Engineer: The target is pseudoazurin, a copper-containing electron carrier from Alphaproteobacteria, and the site spans several beta strands and nearby loops. The binder is a nanobody, numbered sequentially rather than by an antibody scheme.

Target sequence: MPNRGEAGVMVFEPAFIEAAPGNTLRFIATDRGHNAQGIEGMLPEGAAAFISRPGDDFELTVTKEGIYGVKCTPHFAMGMVALIQVGAADNLDAALDVKHRGKAAGVFENLFAQVRQ

Starting binder: QVQLQESGGGLVQAGGSLRLSCAASGSTREIYEMGWYRQAPGKQRELVAHSYIDGSTNYADSVKGRFTISRDNAKNTVYLQMNSLKPEDTAVYYCNALVQVARAFLLDYWGQGTQVTVSS

Predicted starting complex, target first:
């Protein structure tokens, strides 16, 4: 119970991740309340949508260049989000247009400031 | 950001030995696995050996008994001792590390590779 708030959000931190095409990202679910979901509109063109089951580990091979926005589905409003930059940020404008609620908006503002162009 | 630097490659006659090194540097977190892959011209990249955080190891069948992987956790460095080298071992050898990049996320990192050429 004490970890569902602040400790739960910290499981995505640091929330900005750099990768290259072909890298494999692995999500390690440390408790049953967390998952990893690709945010609609914040995935490179041609990249498959993904959502892991809460409590399950998950593996994603990132083959498309661009920005991948990731959230924990039930904890998105509390700011449990990540941004993965895979090579060139070709979909940055589209990713910036996605609206967020709660603490996620401020977290993403910080994450987008870290994107390299 | 983690960077991997391989060294120790080169030209050697069949039956000879080489020792490869790979050092991880940068803002490092816990490194779960370090190991070696290789790719010969026209072939797919293949696992050679892995050293896991619990001290266990895994080898491709083609190198068992000839190659030994070891790891120095204090230096974030992995070594590959390659003995009884054969021309078939000729390849670019890539260092690989599985690194914790966030509390819930791991990412594979790759080095740029080092050439090993075994002449007959």
């Amino acid at each position: 119970m004490p970890n569902r708030g602040e400790a739960g959000v910290m499981v995505f931190e640091p929330a900005f991740i750099e990768a290259a095409p072909g890298n494999t990202l692995r999500f390690i679910a440390t408790d049953r309340g967390h998952n990893a979901q690709g945010i609609e509109g914040m995935l490179p063109e041609g990249a498959a949508a993904f959502i892991s089951r809460p409590g399950d580990d998950f593996e994603l091979t990132v083959t498309k260049e661009g920005i991948y926005g990731v959230k924990c589905t039930p904890h998105f409003a509390m700011g449990m989000v990540a941004l993965i930059q895979v090579g060139a940020a070709d979909n940055l404008d589209a990713a910036l247009d996605v609206k967020h609620r709660g603490k996620a908006a401020g977290v993403f503002e910080n994450l987008f400031a870290q994107v390299r162009q | 950001q983690v960077q991997l630097q391989e060294s120790g490659g080169g030209l050697v006659q069949a039956g000879g030995s080489l020792r490869l090194s790979c050092a991880a540097s940068g803002s490092t977190r816990e490194i779960y696995e370090m190991g070696w892959y290789r790719q010969a011209p026209g072939k797919q990249r293949e696992l050679v050996a892995h050293s896991y955080i619990d001290g266990s190891t895994n080898y491709a069948d083609s190198v068992k008994g000839r190659f030994t992987i070891s790891r120095d956790n204090a230096k974030n460095t992995v070594y590959l001792q390659m003995n009884s080298l054969k021309p078939e071992d000729t390849a670019v050898y890539y260092c690989n590390a599985l690194v914790q990049v966030a509390r819930a996320f791991l990412l594979d990192y790759w080095g740029q590779g080092t050439q090993v050429t075994v002449s007959s």

Analyst: All structures and outcomes here are computed, not measured. The starting binder, our current lead, has no reliable pose, so its contacts are unknown.

Engineer: In the binder's CDR3 loop, would A102W make binding worse or better?

Analyst: Worse, by prediction. The large aromatic side chain leaves the pose unresolved.

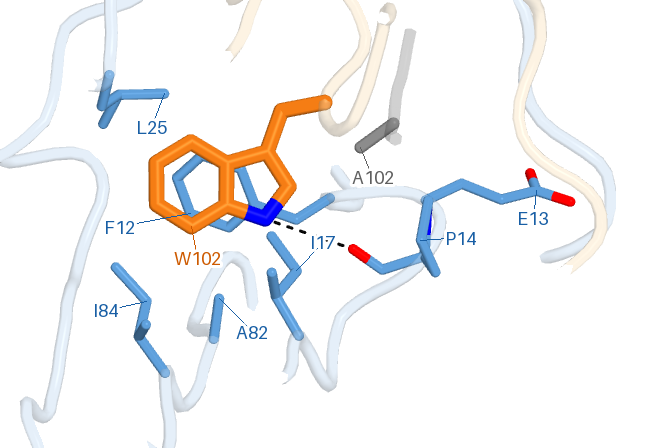
A102W near target Phe12, Ile17 and Leu25, with the old side chain gray, the new one orange and target residues blue. Dashes in these pictures mark polar contacts in a single prediction; some don't hold up in repeat predictions, and the text doesn't count them.

Engineer: What happens to affinity with L107I, also in CDR3?

Analyst: Predicted affinity falls. The branch moves closer to the backbone, but no dependable contacts explain the loss.

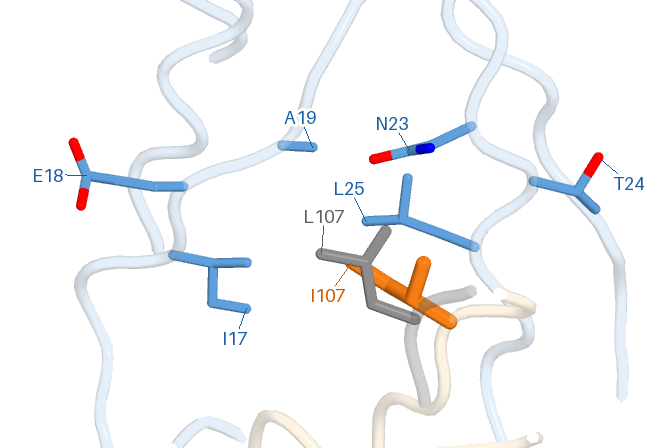
L107I with target Ile17, Asn23 and Leu25.

Engineer: Is A104G, which removes a CDR3 methyl group, going to bind worse?

Analyst: Yes, it is predicted to. Glycine may loosen the loop, though the placement remains uncertain.

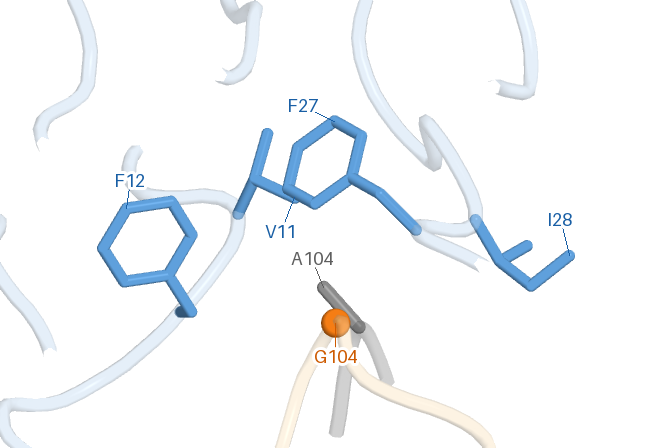
A104G with target Phe12, Phe27 and Ile28.

Engineer: Would L106P, in the same loop, hurt or help?

Analyst: It hurts modelled binding, again without a clear pose. Proline removes a backbone hydrogen-bond donor, which might matter.

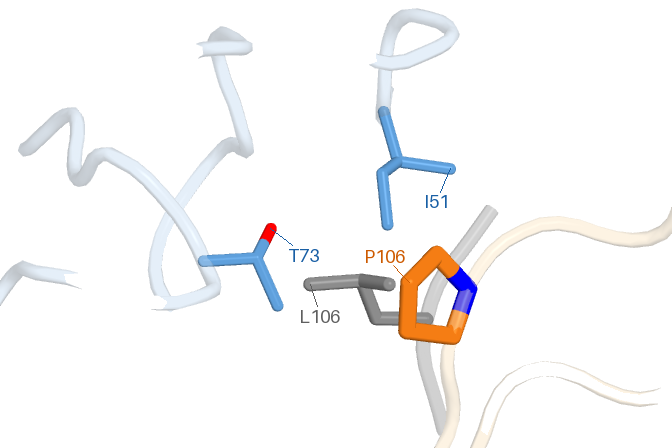
L106P with target Ile51 and Thr73, the old binder overlaid on the new pose.

Engineer: What does R103S do to affinity?

Analyst: Computed affinity drops. A long, positive CDR3 side chain becomes small and neutral, with no trustworthy contacts to interpret.

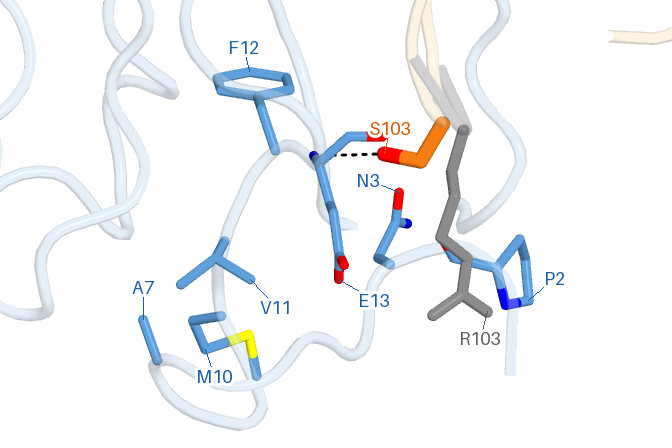
R103S with target Pro2, Met10 and Glu13.

Engineer: Does a hydrophobic replacement, R103I, bind worse?

Analyst: Yes, by prediction. Both replacements lose, suggesting that arginine contributes something, although neither gives a settled pose.

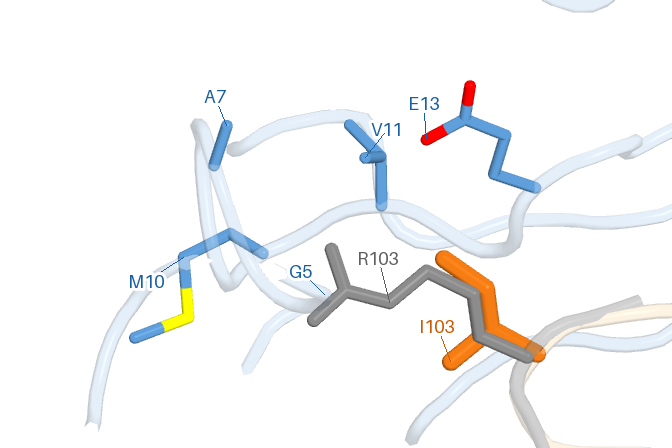
R103I with target Met10, Val11 and Glu13.

Engineer: Would L106I make binding worse or better?

Analyst: Worse, as modelled. The side chain stays hydrophobic, and the uncertain structure offers no explanation.

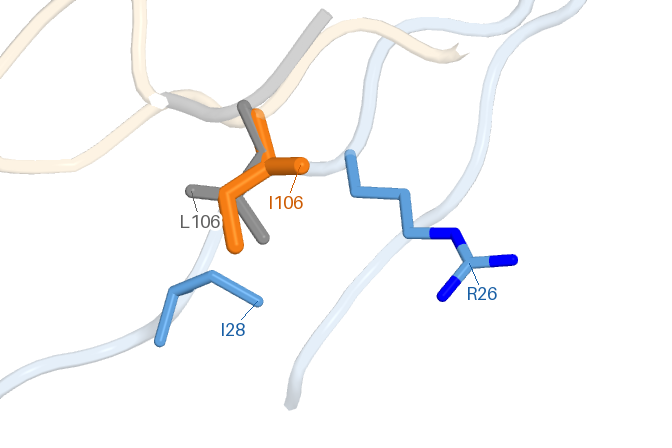
L106I with target Arg26 and Ile28.

Engineer: How does affinity respond to A102P?

Analyst: It is expected to fall. Proline restricts the backbone, yet the binder still finds no definite position.

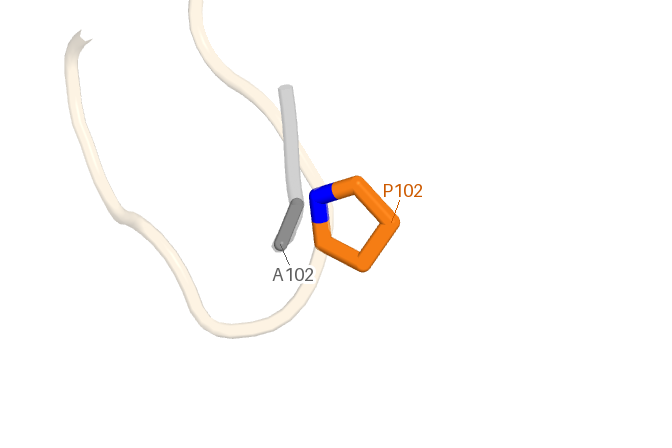
A102P, with the old binder overlaid on the new pose and no target residue close enough to draw.

Engineer: Is A104S going to bind worse?

Analyst: Yes, in the prediction. The added hydroxyl has no partner that can be identified reliably.

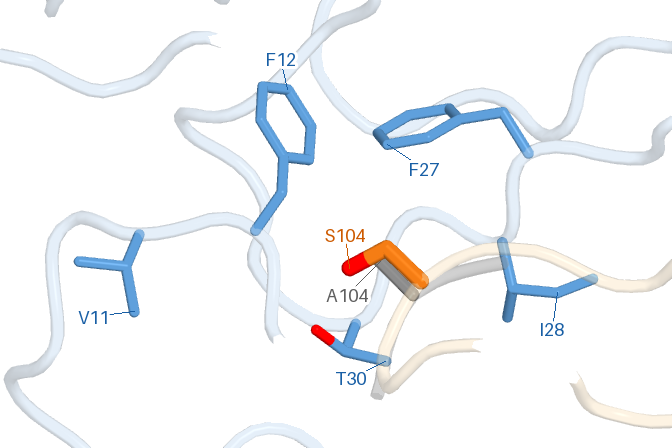
A104S with target Phe27, Ile28 and Thr30.

Engineer: Would D108N, removing a negative charge from CDR3, weaken or strengthen binding?

Analyst: It weakens predicted binding, for reasons the doubtful pose cannot show. The starting binder remains the current lead.

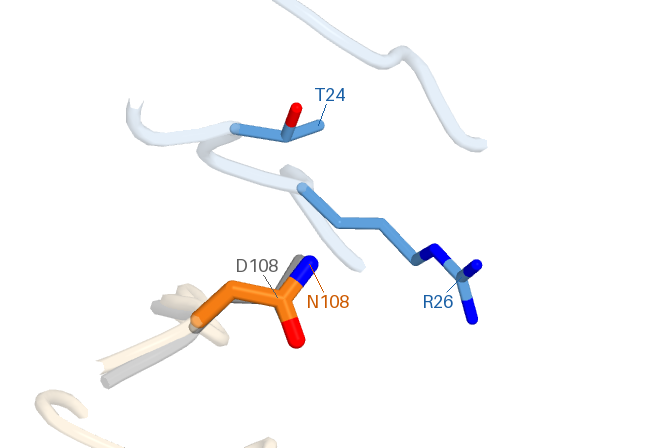
D108N with target Thr24 and Arg26.

Engineer: What happens with F105W, which enlarges a CDR3 aromatic residue whose contacts are unknown?

Analyst: Predicted affinity rises, and a well-defined pose appears. Binder Trp105 rests against target Ile17, Leu25, Arg26, Phe27 and Ala36. The larger indole ring probably covers this mostly hydrophobic patch more fully than phenylalanine can, anchoring the loop. This variant becomes the current lead.

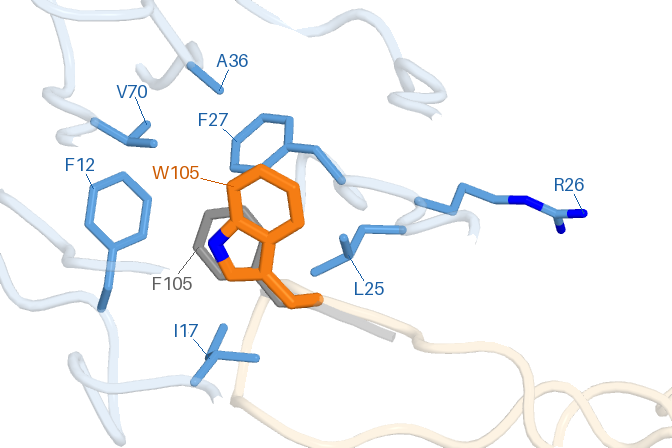
F105W with target Ile17, Leu25, Arg26, Phe27 and Ala36.

Engineer: In CDR1, binder Arg29 only grazes target Glu13 and Pro14. Is R29H going to bind worse?

Analyst: Yes, far worse by prediction, and the pose becomes unreliable. Such light contact hardly explains so large a loss. One possibility is that arginine's positive charge attracts target Glu13 from a distance, which the shorter, mostly neutral histidine would do poorly.

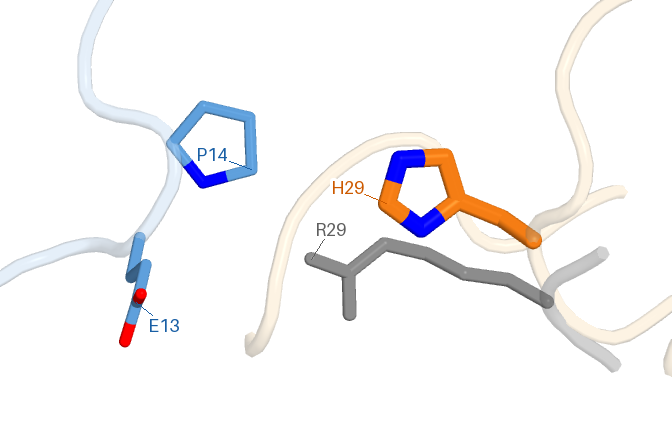
R29H with target Glu13 and Pro14.

Engineer: Binder Leu107 lies against target Asn23 and Leu25. Would L107F be worse or better?

Analyst: Far worse for modelled binding, with no credible placement left. A broad, rigid ring may not fit where leucine does, so extra hydrophobic bulk is not useful everywhere along this loop.

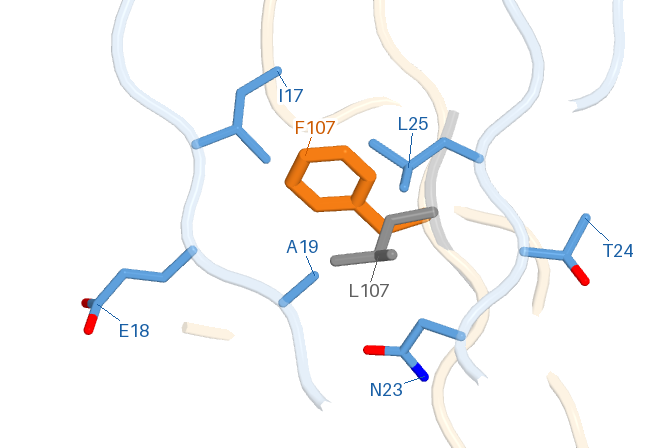
L107F overlaid on the earlier pose, with target Asn23, Thr24 and Leu25.

Engineer: Binder Leu106 now makes a backbone-to-backbone hydrogen bond with target Arg26 and touches both that residue and target Ile28. What happens when this round repeats L106I on the current lead?

Analyst: Predicted affinity falls sharply, and the pose loses definition. Isoleucine can form the same backbone bond, so side-chain shape is the likelier problem. Branching beside the backbone may disturb the fit along the target strand. A preference for leucine's shape would also fit the earlier isoleucine and proline losses.

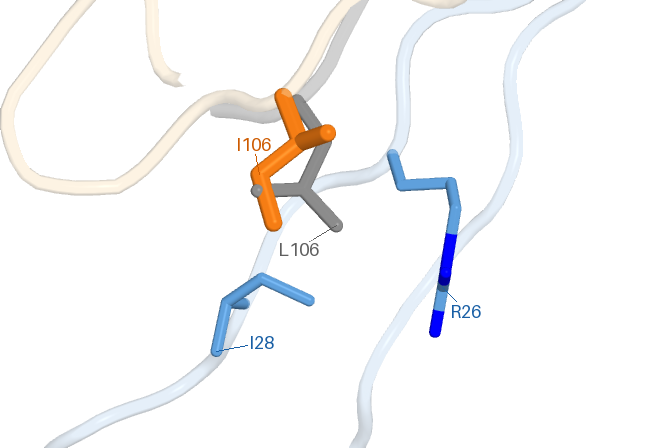
L106I with target Arg26 and Ile28.

Engineer: Back at binder Arg29, beside target Glu13 and Pro14, does R29N bind worse?

Analyst: Yes, much worse in the prediction, and its contacts cannot be assigned. Asparagine and histidine both give up reach and a full positive charge, which supports the electrostatic reading. The current lead still carries only F105W.

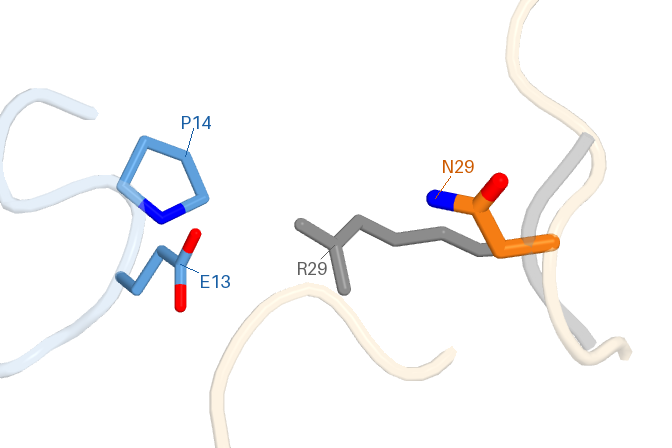
R29N overlaid on the earlier pose, with target Glu13 and Pro14.

Engineer: Binder Ala104 touches target Phe27 and pairs its backbone with that of target Ile28. Would A104N make binding worse or better?

Analyst: Better, as computed. Asn104 keeps both interactions, reaches target Phe12 and adds a side-chain hydrogen bond to the backbone of target Ile28. Its amide plausibly reinforces the strand pairing. Glycine and serine lack that reach, although their rounds predate Trp105, so the comparison is imperfect. A104N joins the current lead.

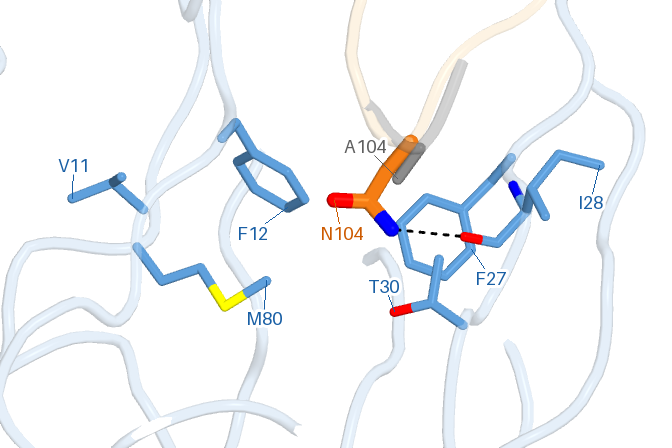
A104N with target Phe12, Phe27 and Ile28.

Engineer: Binder Ala102 sits against target Pro14. What happens to affinity with A102K?

Analyst: Predicted affinity rises, and the edit is kept. Lys102 lies against target Ala15 and Ile17 instead, and other contacts shift. Binder Arg29 gains a salt bridge with target Glu13. Binder Arg103 now leans on that glutamate, and its backbone hydrogen-bonds to the glutamate's side chain instead of its backbone. Meanwhile, binder Asn104 loses target Phe12, and binder Trp105 loses target Ala36.

Lysine makes no salt bridge itself, so the benefit may come from its long, flexible stem and the rearrangement around target Glu13. Tryptophan and proline are more rigid, though their losses here come from the starting background.

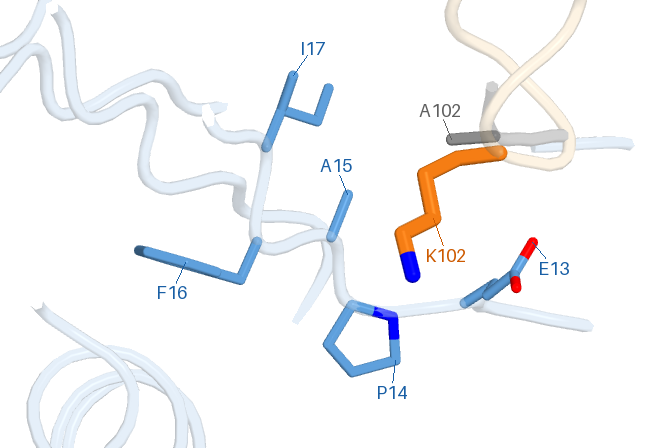
A102K with target Glu13, Pro14, Ala15 and Ile17.

Engineer: Which design is best overall?

Analyst: A102K+A104N+F105W, which has a confidently modelled interface and is predicted to bind far better than the start.

Final binder: QVQLQESGGGLVQAGGSLRLSCAASGSTREIYEMGWYRQAPGKQRELVAHSYIDGSTNYADSVKGRFTISRDNAKNTVYLQMNSLKPEDTAVYYCNALVQVKRNWLLDYWGQGTQVTVSS

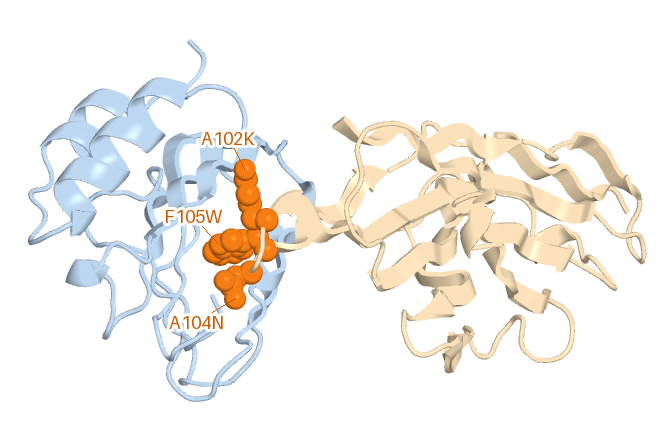
The whole final complex, with the target pale blue, the binder pale orange and the changed side chains as orange spheres.

Engineer: What does this target want from a binder?

Analyst: The predictions favor a CDR3 running along the target strand, with binder Asn104, Leu106 and Asp108 making backbone hydrogen bonds to target Ile28, Arg26 and Thr24, respectively. The polar side chains of binder Asn104 and Asp108 add bonds at either end, the first to target Ile28 and the second to target Asn23 and Thr24.

At the centre, they favor a large aromatic residue, binder Trp105, against target Ile17, Leu25, Arg26, Phe27, Val70, Ala82 and Ile84, followed by leucines at 106 and 107. Binder Val101 and the long Lys102 side chain add packing on target Ile17, while binder Arg103 lies against target Pro2 and Glu13. CDR1 supplies complementary charges, Arg29 for target Glu13 and Glu33 for target Arg26, though no edit tests binder Glu33 or Val101.

Once the pose is established, the predictions argue most strongly against shorter, neutral residues at binder position 29, isoleucine at 106 and phenylalanine at 107. Less certain evidence from the starting binder discourages proline at 102 or 106 and removing the charges at 103 or 108.